Scientist: How does the starting design, a 64-residue minibinder, sit on its target, the bacterial phosphoribosylformylglycinamidine synthase subunit PurQ?

Target sequence: MKTALLQLPGLNRDRDMFAAISQISGQDPVTVWQTETTLPDVDLIVIPGGFSYGDYLRCGAIAARMPVMRAVAEKAAAGVRVIGVCNGFQILLEAGLLPGALMRNASLKFVCREVKLQVTNNRTAFSSLYRENEIIRCPVAHHDGNYFADAETLASIEGKGQVVFRYADGTNPNGSVNDIAGIVNEAGNVLGMMPHPENLIEPAHGGTDGRRLFESALEIAGVA

Starting binder: GPSFEEIVEDHREYFEQTLEAIEEYGLPGELSDEQKEIAREAKEKLKNDKEFKEFVRRLLKANQ

Backbone model:
């Protein structure tokens, strides 16, 4: 399966994502720049993390308006899989491809640590290799990771099983409502999440709990 | 973790890319008064490495 890796304003942590996709899929992703108006014929679109020290100038809102994001929206509407991690999650929310918003952390402080996630829906294209309600580890690094949605939106995403990951064991680092750490759109082909699974894909990272997310999205059978 | 110099370079790239994108594509909605002041100061401080490093130190302190 082929992957497009986006370059947008504020995305400067793409190297780890590139390495993770290359290692797991055996194929280098194609880098697609913010000014492109089309995307190559790919099976997966990835919007990586980047600058996480603060949302000084609403960079995610600007990134969501770049020419390439129209092409992303068209590909997503056609059923192409999309993952947005950290800044990429913010961009998907700003572009209207996922419901809700990210706000400043409830503590008003930058957080950088390992959290625990519960896999609350293992029946999505991004979670199929996880066990139901499995607890996994994953790192976070952000200042503006506080997920919010109004009561009507929350009832909809909860009732439709759109929450894929929740912060578990009291590790919610940012105040996200209902401990929501990652969601899919209603169609199930667009995932946004705050934690960085690309930083936990090999033993040298301290574990591999993030690897199965990419294997699921790329339809790679797990190694026995 | 990252060195201070790496953090400063990340901030430089962020402000350069974001200010350029605002100029070319516009901004959805208005920046707050605080954000407008950060934008103005970033434009000025980007002209001098020492001043930009000090600006970054202030931003990091405010987030601690």
């Amino acid at each position: 399966m082929k992957t497009a890796l986006l370059q947008l304003p504020g995305l400067n942590r793409d190297r780890d994502m590139f390495a993770a996709i290359s290692q797991i899929s055996g194929q280098d992703p194609v880098t697609v720049w913010q000014t492109e108006t089309t995307l190559p014929d790919v099976d997966l679109i990835v919007i990586p993390g980047g600058f996480s020290y603060g949302d000084y100038l609403r960079c995610g809102a600007i990134a969501a308006r770049m020419p390439v994001m129209r092409a992303v929206a068209e590909k997503a509407a056609a059923g192409v899989r999309v993952i947005g991690v950290c800044n990429g999650f913010q961009i998907l929310l700003e572009a209207g491809l996922l419901p809700g918003a990210l706000m400043r952390n409830a503590s008003l402080k930058f957080v950088c640590r390992e959290v625990k996630l519960q896999v609350t829906n293992n029946r999505t294209a991004f979670s199929s290799l996880y066990r139901e309600n499995e607890i996994i580890r994953c790192p976070v690094a952000h200042h503006d990771g506080n997920y919010f949605a109004d009561a009507e939106t929350l009832a909809s995403i909860e009732g439709k099983g759109q929450v894929v990951f929740r912060y578990a064991d009291g590790t919610n680092p940012n105040g996200s409502v209902n401990d929501i750490a990652g969601i899919v759109n209603e169609a199930g082909n667009v995932l946004g999440m705050m934690p960085h699974p690309e930083n936990l894909i090999e033993p040298a990272h301290g574990g591999t709990d993030g690897r199965r997310l990419f294997e699921s999205a790329l339809e790679i059978a797990g190694v026995a | 973790g990252p060195s201070f110099e790496e953090i400063v370079e990340d901030h430089r790239e962020y402000f350069e890319q974001t200010l350029e994108a605002i100029e070319e594509y516009g901004l959805p909605g208005e920046l707050s008064d605080e954000q407008k002041e950060i934008a103005r100061e970033a434009k000025e401080k980007l002209k001098n490495d020492k001043e930009f490093k000090e600006f970054v130190r202030r931003l990091l302190k405010a987030n601690q």

Colleague: Every structure and effect on binding here is computed, with no assay behind it. The binder's first helix supplies most of the interface. Its I7, D10, H11, Y14 and F15 meet an aromatic patch of target F51, Y53 and Y56, while T18, L19, I22 and Y25 continue across target L57, C59, I62, M66 and P67. The following binder loop reaches target R58 and R65, and the second and third helices add contacts around target Y56.

Scientist: True or false: relative to the starting design, H11A would favor binding.

Colleague: False; it is predicted to disfavor binding. The histidine rests against target F51 and Y53, whereas alanine reaches only F51. New contacts elsewhere, including binder L60 with target Y53, apparently cannot replace the ring. H11 stays.

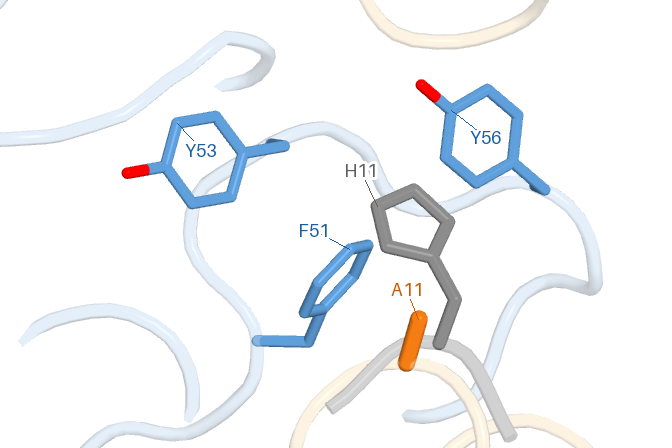
H11A beside target F51, Y53 and Y56, with the old side chain gray, the new one orange and target residues blue. Here and below, any dashes link polar atoms that lie close in one sampled model; some don't hold up in repeat predictions, and the text doesn't count them.

Scientist: Is D10L/I38Y an upgrade or a downgrade?

Colleague: A large predicted downgrade, so neither change is kept. Binder D10 lies against target F51, and I38, in the second helix, against target Y56. The variant cannot be placed reliably, so contacts cannot tell us which change does the harm.

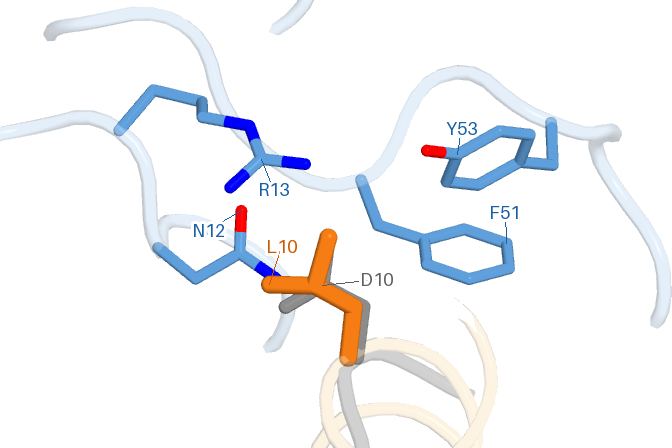
D10L near target N12, R13, F51 and Y53, with the variant laid onto the earlier design's pose.

Scientist: Is the effect of E30L on affinity positive, negative, or null?

Colleague: Positive, by prediction, making this the current lead. The loop glutamate only grazes target R58. Leucine nestles against target I62 and R65, and its backbone hydrogen-bonds to R58, while binder P28 loses its own bond there. A nonpolar side chain plausibly suits isoleucine and the hydrocarbon stretch of arginine.

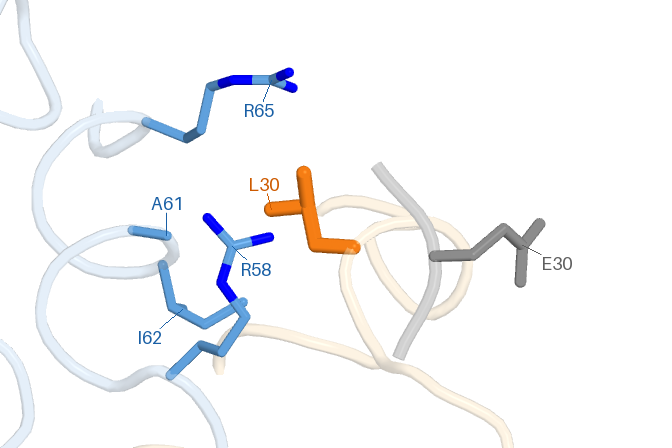
E30L among target R58, A61, I62 and R65, with the old binder laid onto the new pose.

Scientist: How does I22R/L30F compare with the current lead?

Colleague: It is expected to underperform badly, and the lead stands. Binder I22, in the first helix, and L30 both touch target I62, but the variant has no dependable pose. Charge beside a nonpolar patch or crowding by the ring could be responsible.

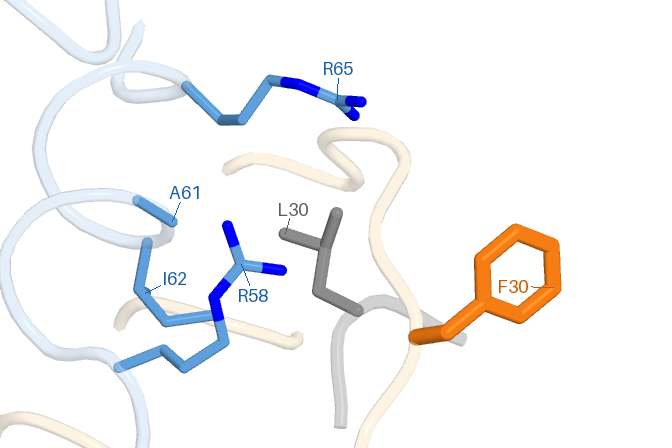
L30F near target R58, A61, I62 and R65, with the variant laid onto the earlier design's pose.

Scientist: What is your best estimate: does P2Y strengthen, weaken or preserve binding?

Colleague: Preserves it, by this prediction. Proline, near the binder's N-terminus, skims target Y53, and tyrosine merely brushes Y53 and R13. The ring probably buries too little surface to matter, and P2 stays.

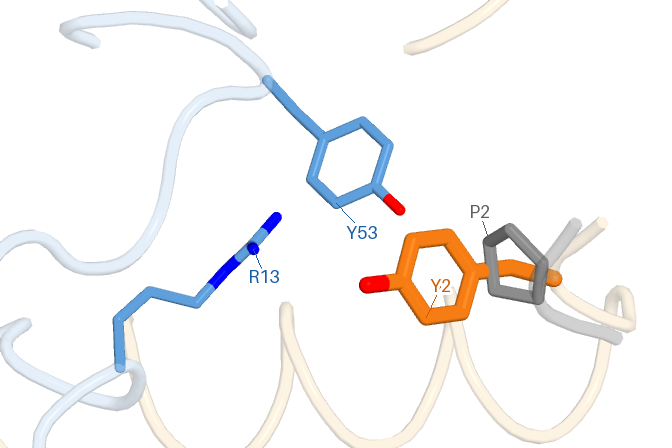
P2Y with target R13 and Y53.

Scientist: True or false: L31V/A39M would favor binding.

Colleague: False; it is predicted to disfavor binding strongly and is dropped. Binder L31, in the loop, leans on target L57, which A39 in the second helix now scarcely reaches. The variant's placement is uncertain. Valine may fall short or methionine may crowd the site, but their effects cannot be separated.

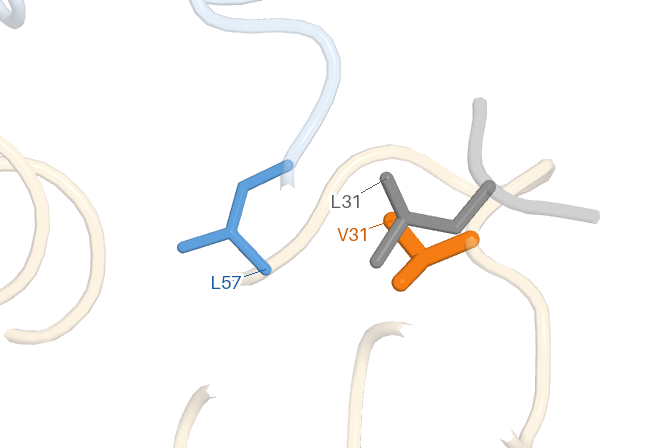
L31V beside target L57.

Scientist: For binding, is H11M/Y25A an upgrade or a downgrade?

Colleague: A steep downgrade in the modelling, so the lead is unchanged. Methionine keeps target F51 but trades Y53 for Y56. At the helix's far end, binder Y25 covers target M66 and P67, while alanine hardly reaches M66. Losing that cover is a likely cost, though either change could contribute.

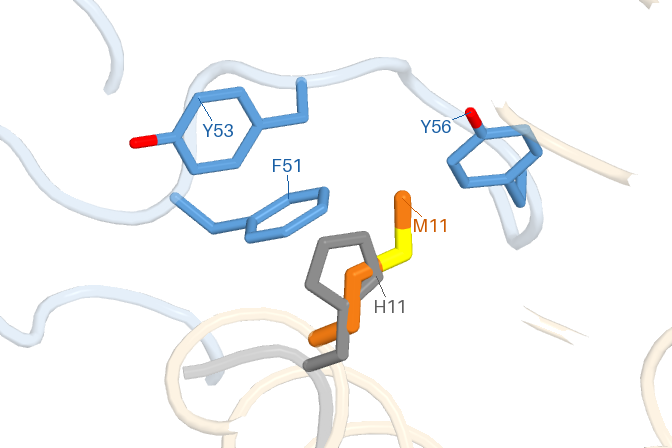
H11M with target F51, Y53 and Y56.

Scientist: Is E5D positive, negative, or null for affinity?

Colleague: Null, as computed. Neither acid at this first-helix position makes lasting contact with the target, which probably explains the indifference. E5 remains.

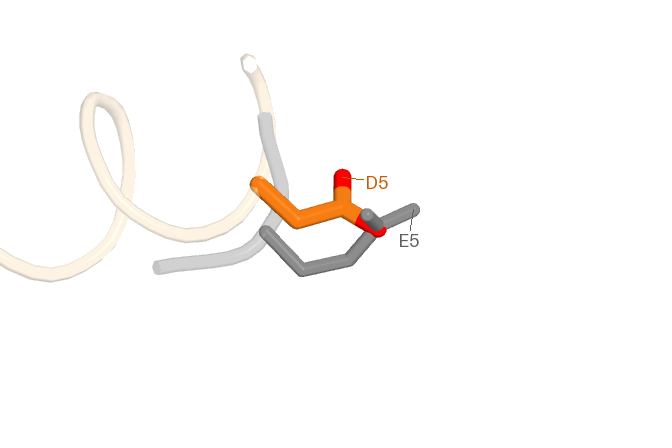
E5D, with no target residue close enough to be drawn.

Scientist: Evaluate I7W against the current lead.

Colleague: It is predicted to underperform by a wide margin, so I7 remains. Isoleucine sits against target Y53, and with tryptophan no trustworthy pose emerges. An aromatic neighbor does not guarantee room for a large ring, although crowding is only a guess here.

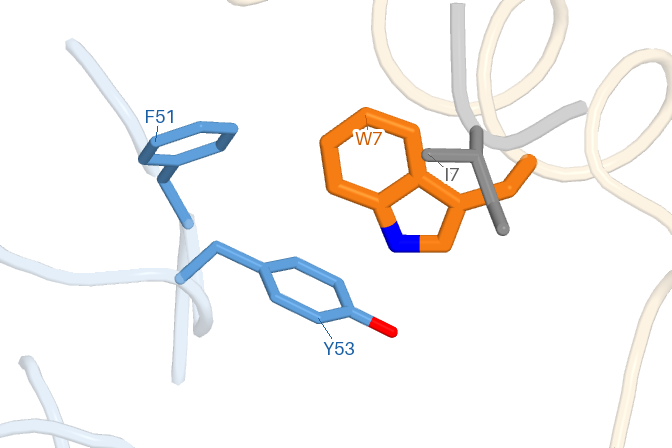
I7W near target F51 and Y53.

Scientist: Would you estimate that T18V strengthens, weakens or preserves binding?

Colleague: Strengthens, by this prediction, and it joins the lead. Threonine touches only target L57, whereas valine meets P9, L57, C59 and I62. Binder H11 also gains contact with target Y56, including a hydrogen bond. Replacing a hydroxyl with a methyl keeps nearly the same shape and probably suits these nonpolar surroundings better.

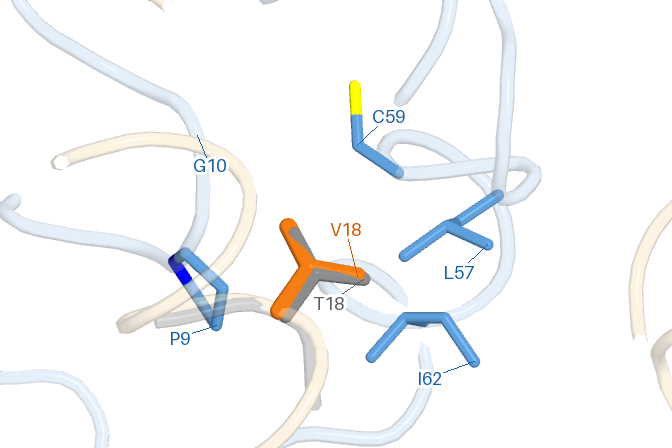
T18V among target P9, G10, L57, C59 and I62.

Scientist: True or false: D10E/P28A would favor binding.

Colleague: True, as modelled, and both changes are carried forward. Aspartate lies against target F51 and Y53; the longer glutamate gives up F51 but adds a hydrogen bond to Y53. At loop position 28, neither proline nor alanine holds a steady contact. Glutamate's reach is a tempting explanation, but alanine could also alter the loop, so neither earns the credit alone.

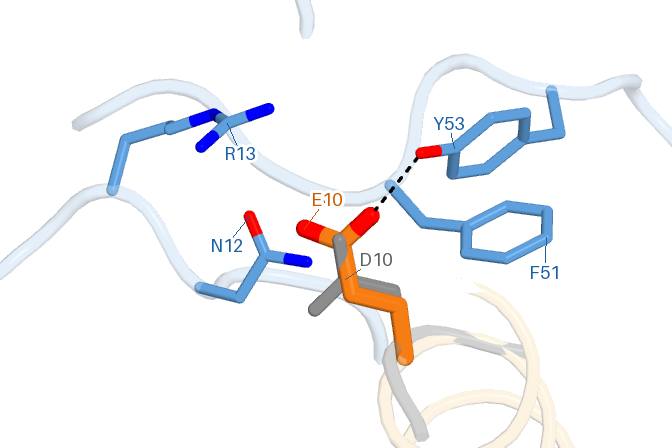
D10E with target N12, R13, F51 and Y53.

Scientist: Is L27I an upgrade or a downgrade?

Colleague: A large predicted downgrade, so L27 stays. This loop leucine spans target I62 and R65. Isoleucine keeps only I62, and binder V18 loses its own contact with that residue. Branching closer to the backbone may disturb the fit, even with size and hydrophobicity conserved.

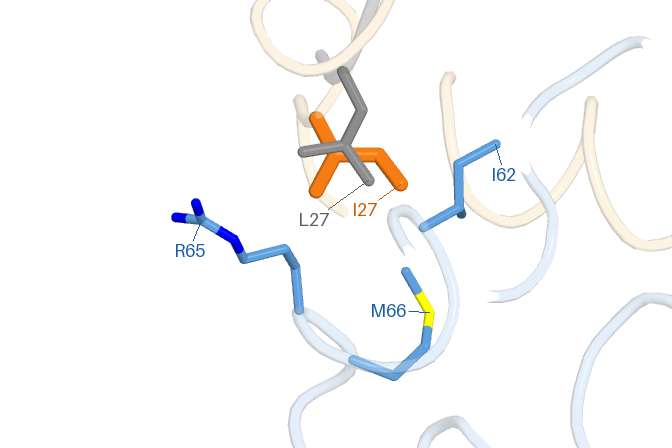
L27I beside target I62, R65 and M66.

Scientist: Is the effect of Q17F/L30F positive, negative, or null?

Colleague: Strongly negative for predicted affinity, and neither is adopted. In the first helix, Q17 touches target P9 and hydrogen-bonds to the backbone of G10; phenylalanine keeps only the P9 contact. F30 retains leucine's partners. Elsewhere, binder V18, L19 and A21 lose target I62, L57 and P9 respectively, while binder I38 and A39 gain L57. That suggests the first helix is less well seated.

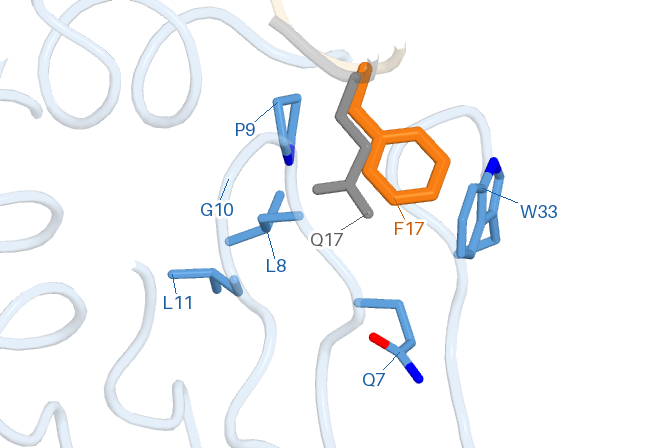
Q17F near target Q7, L8, P9, G10, L11 and W33.

Scientist: How does N63S compare with the current lead?

Colleague: It is expected to match it, and N63 is retained. This third-helix asparagine hydrogen-bonds to target Y56 and the backbone of Y53, whereas serine touches target H143 instead. Those bonds seem to add little overall, perhaps because water can replace them.

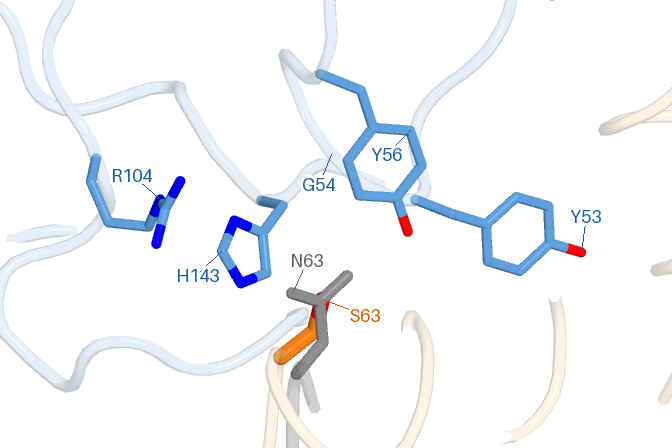
N63S with target Y53, G54, Y56, R104 and H143.

Scientist: Does Q17F alone strengthen, weaken or preserve binding?

Colleague: Weakens, by this prediction, so Q17 stays. The ring contacts target L8, P9 and Q34 but cannot hydrogen-bond to G10, and binder V18 again loses target I62. The extra packing apparently fails to compensate. The setback is smaller than with Q17F/L30F, suggesting that F30 adds a cost of its own in that pair.

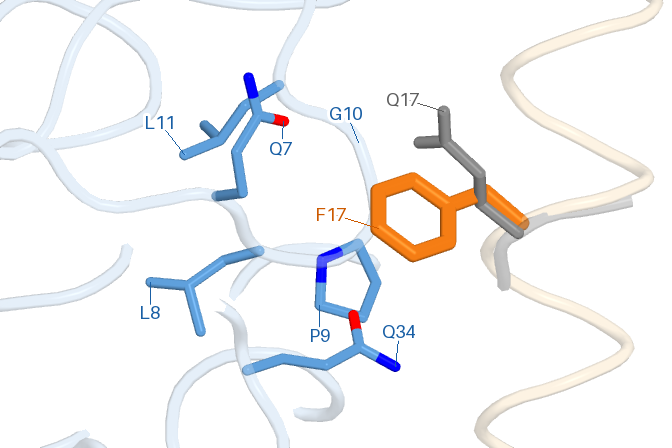
Q17F near target Q7, L8, P9, G10, L11 and Q34.

Scientist: Which design comes out best overall?

Colleague: The one carrying D10E/T18V/P28A/E30L. It is predicted to be far better than the start, with a confidently modelled interface.

Final binder: GPSFEEIVEEHREYFEQVLEAIEEYGLAGLLSDEQKEIAREAKEKLKNDKEFKEFVRRLLKANQ

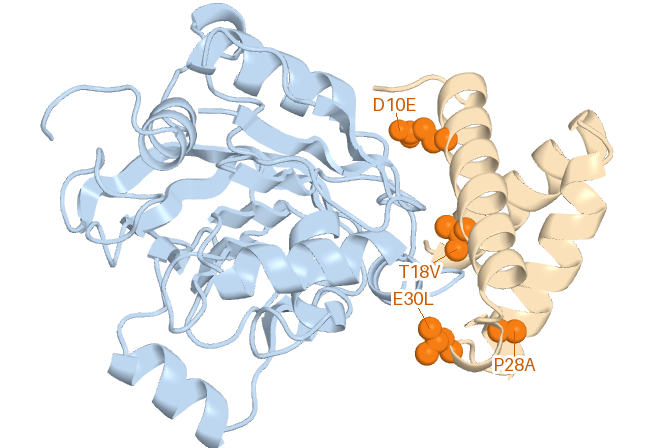
The whole final complex, target pale blue and binder pale orange, with side chains that differ from the start as orange spheres.

Scientist: So what does this target want from a binder?

Colleague: The predictions favor closely fitted nonpolar side chains around target L57, I62 and R65: valine at binder position 18 and leucines at 27 and 30. Binder I22 and L31 share that surface, and Y25 covers target M66 and P67, though the evidence for these comes from paired changes.

At the target's aromatic patch, they favor keeping binder I7 and H11. Binder Y14 and F15 lie centrally against target Y56 and L57, but no variant probes them. Among polar contacts, glutamine at 17, bonded to target G10, looks worth preserving, and glutamate at 10, bonded to target Y53, is favored together with alanine at 28. Binder positions 2, 5 and 63 tolerate the changes tried.

The predictions argue against large rings at 7, 17 and probably 30, against trimming H11 to alanine, and against shifting the branch at 27. Added hydrophobicity appears to help only where the shape fits and useful contacts survive.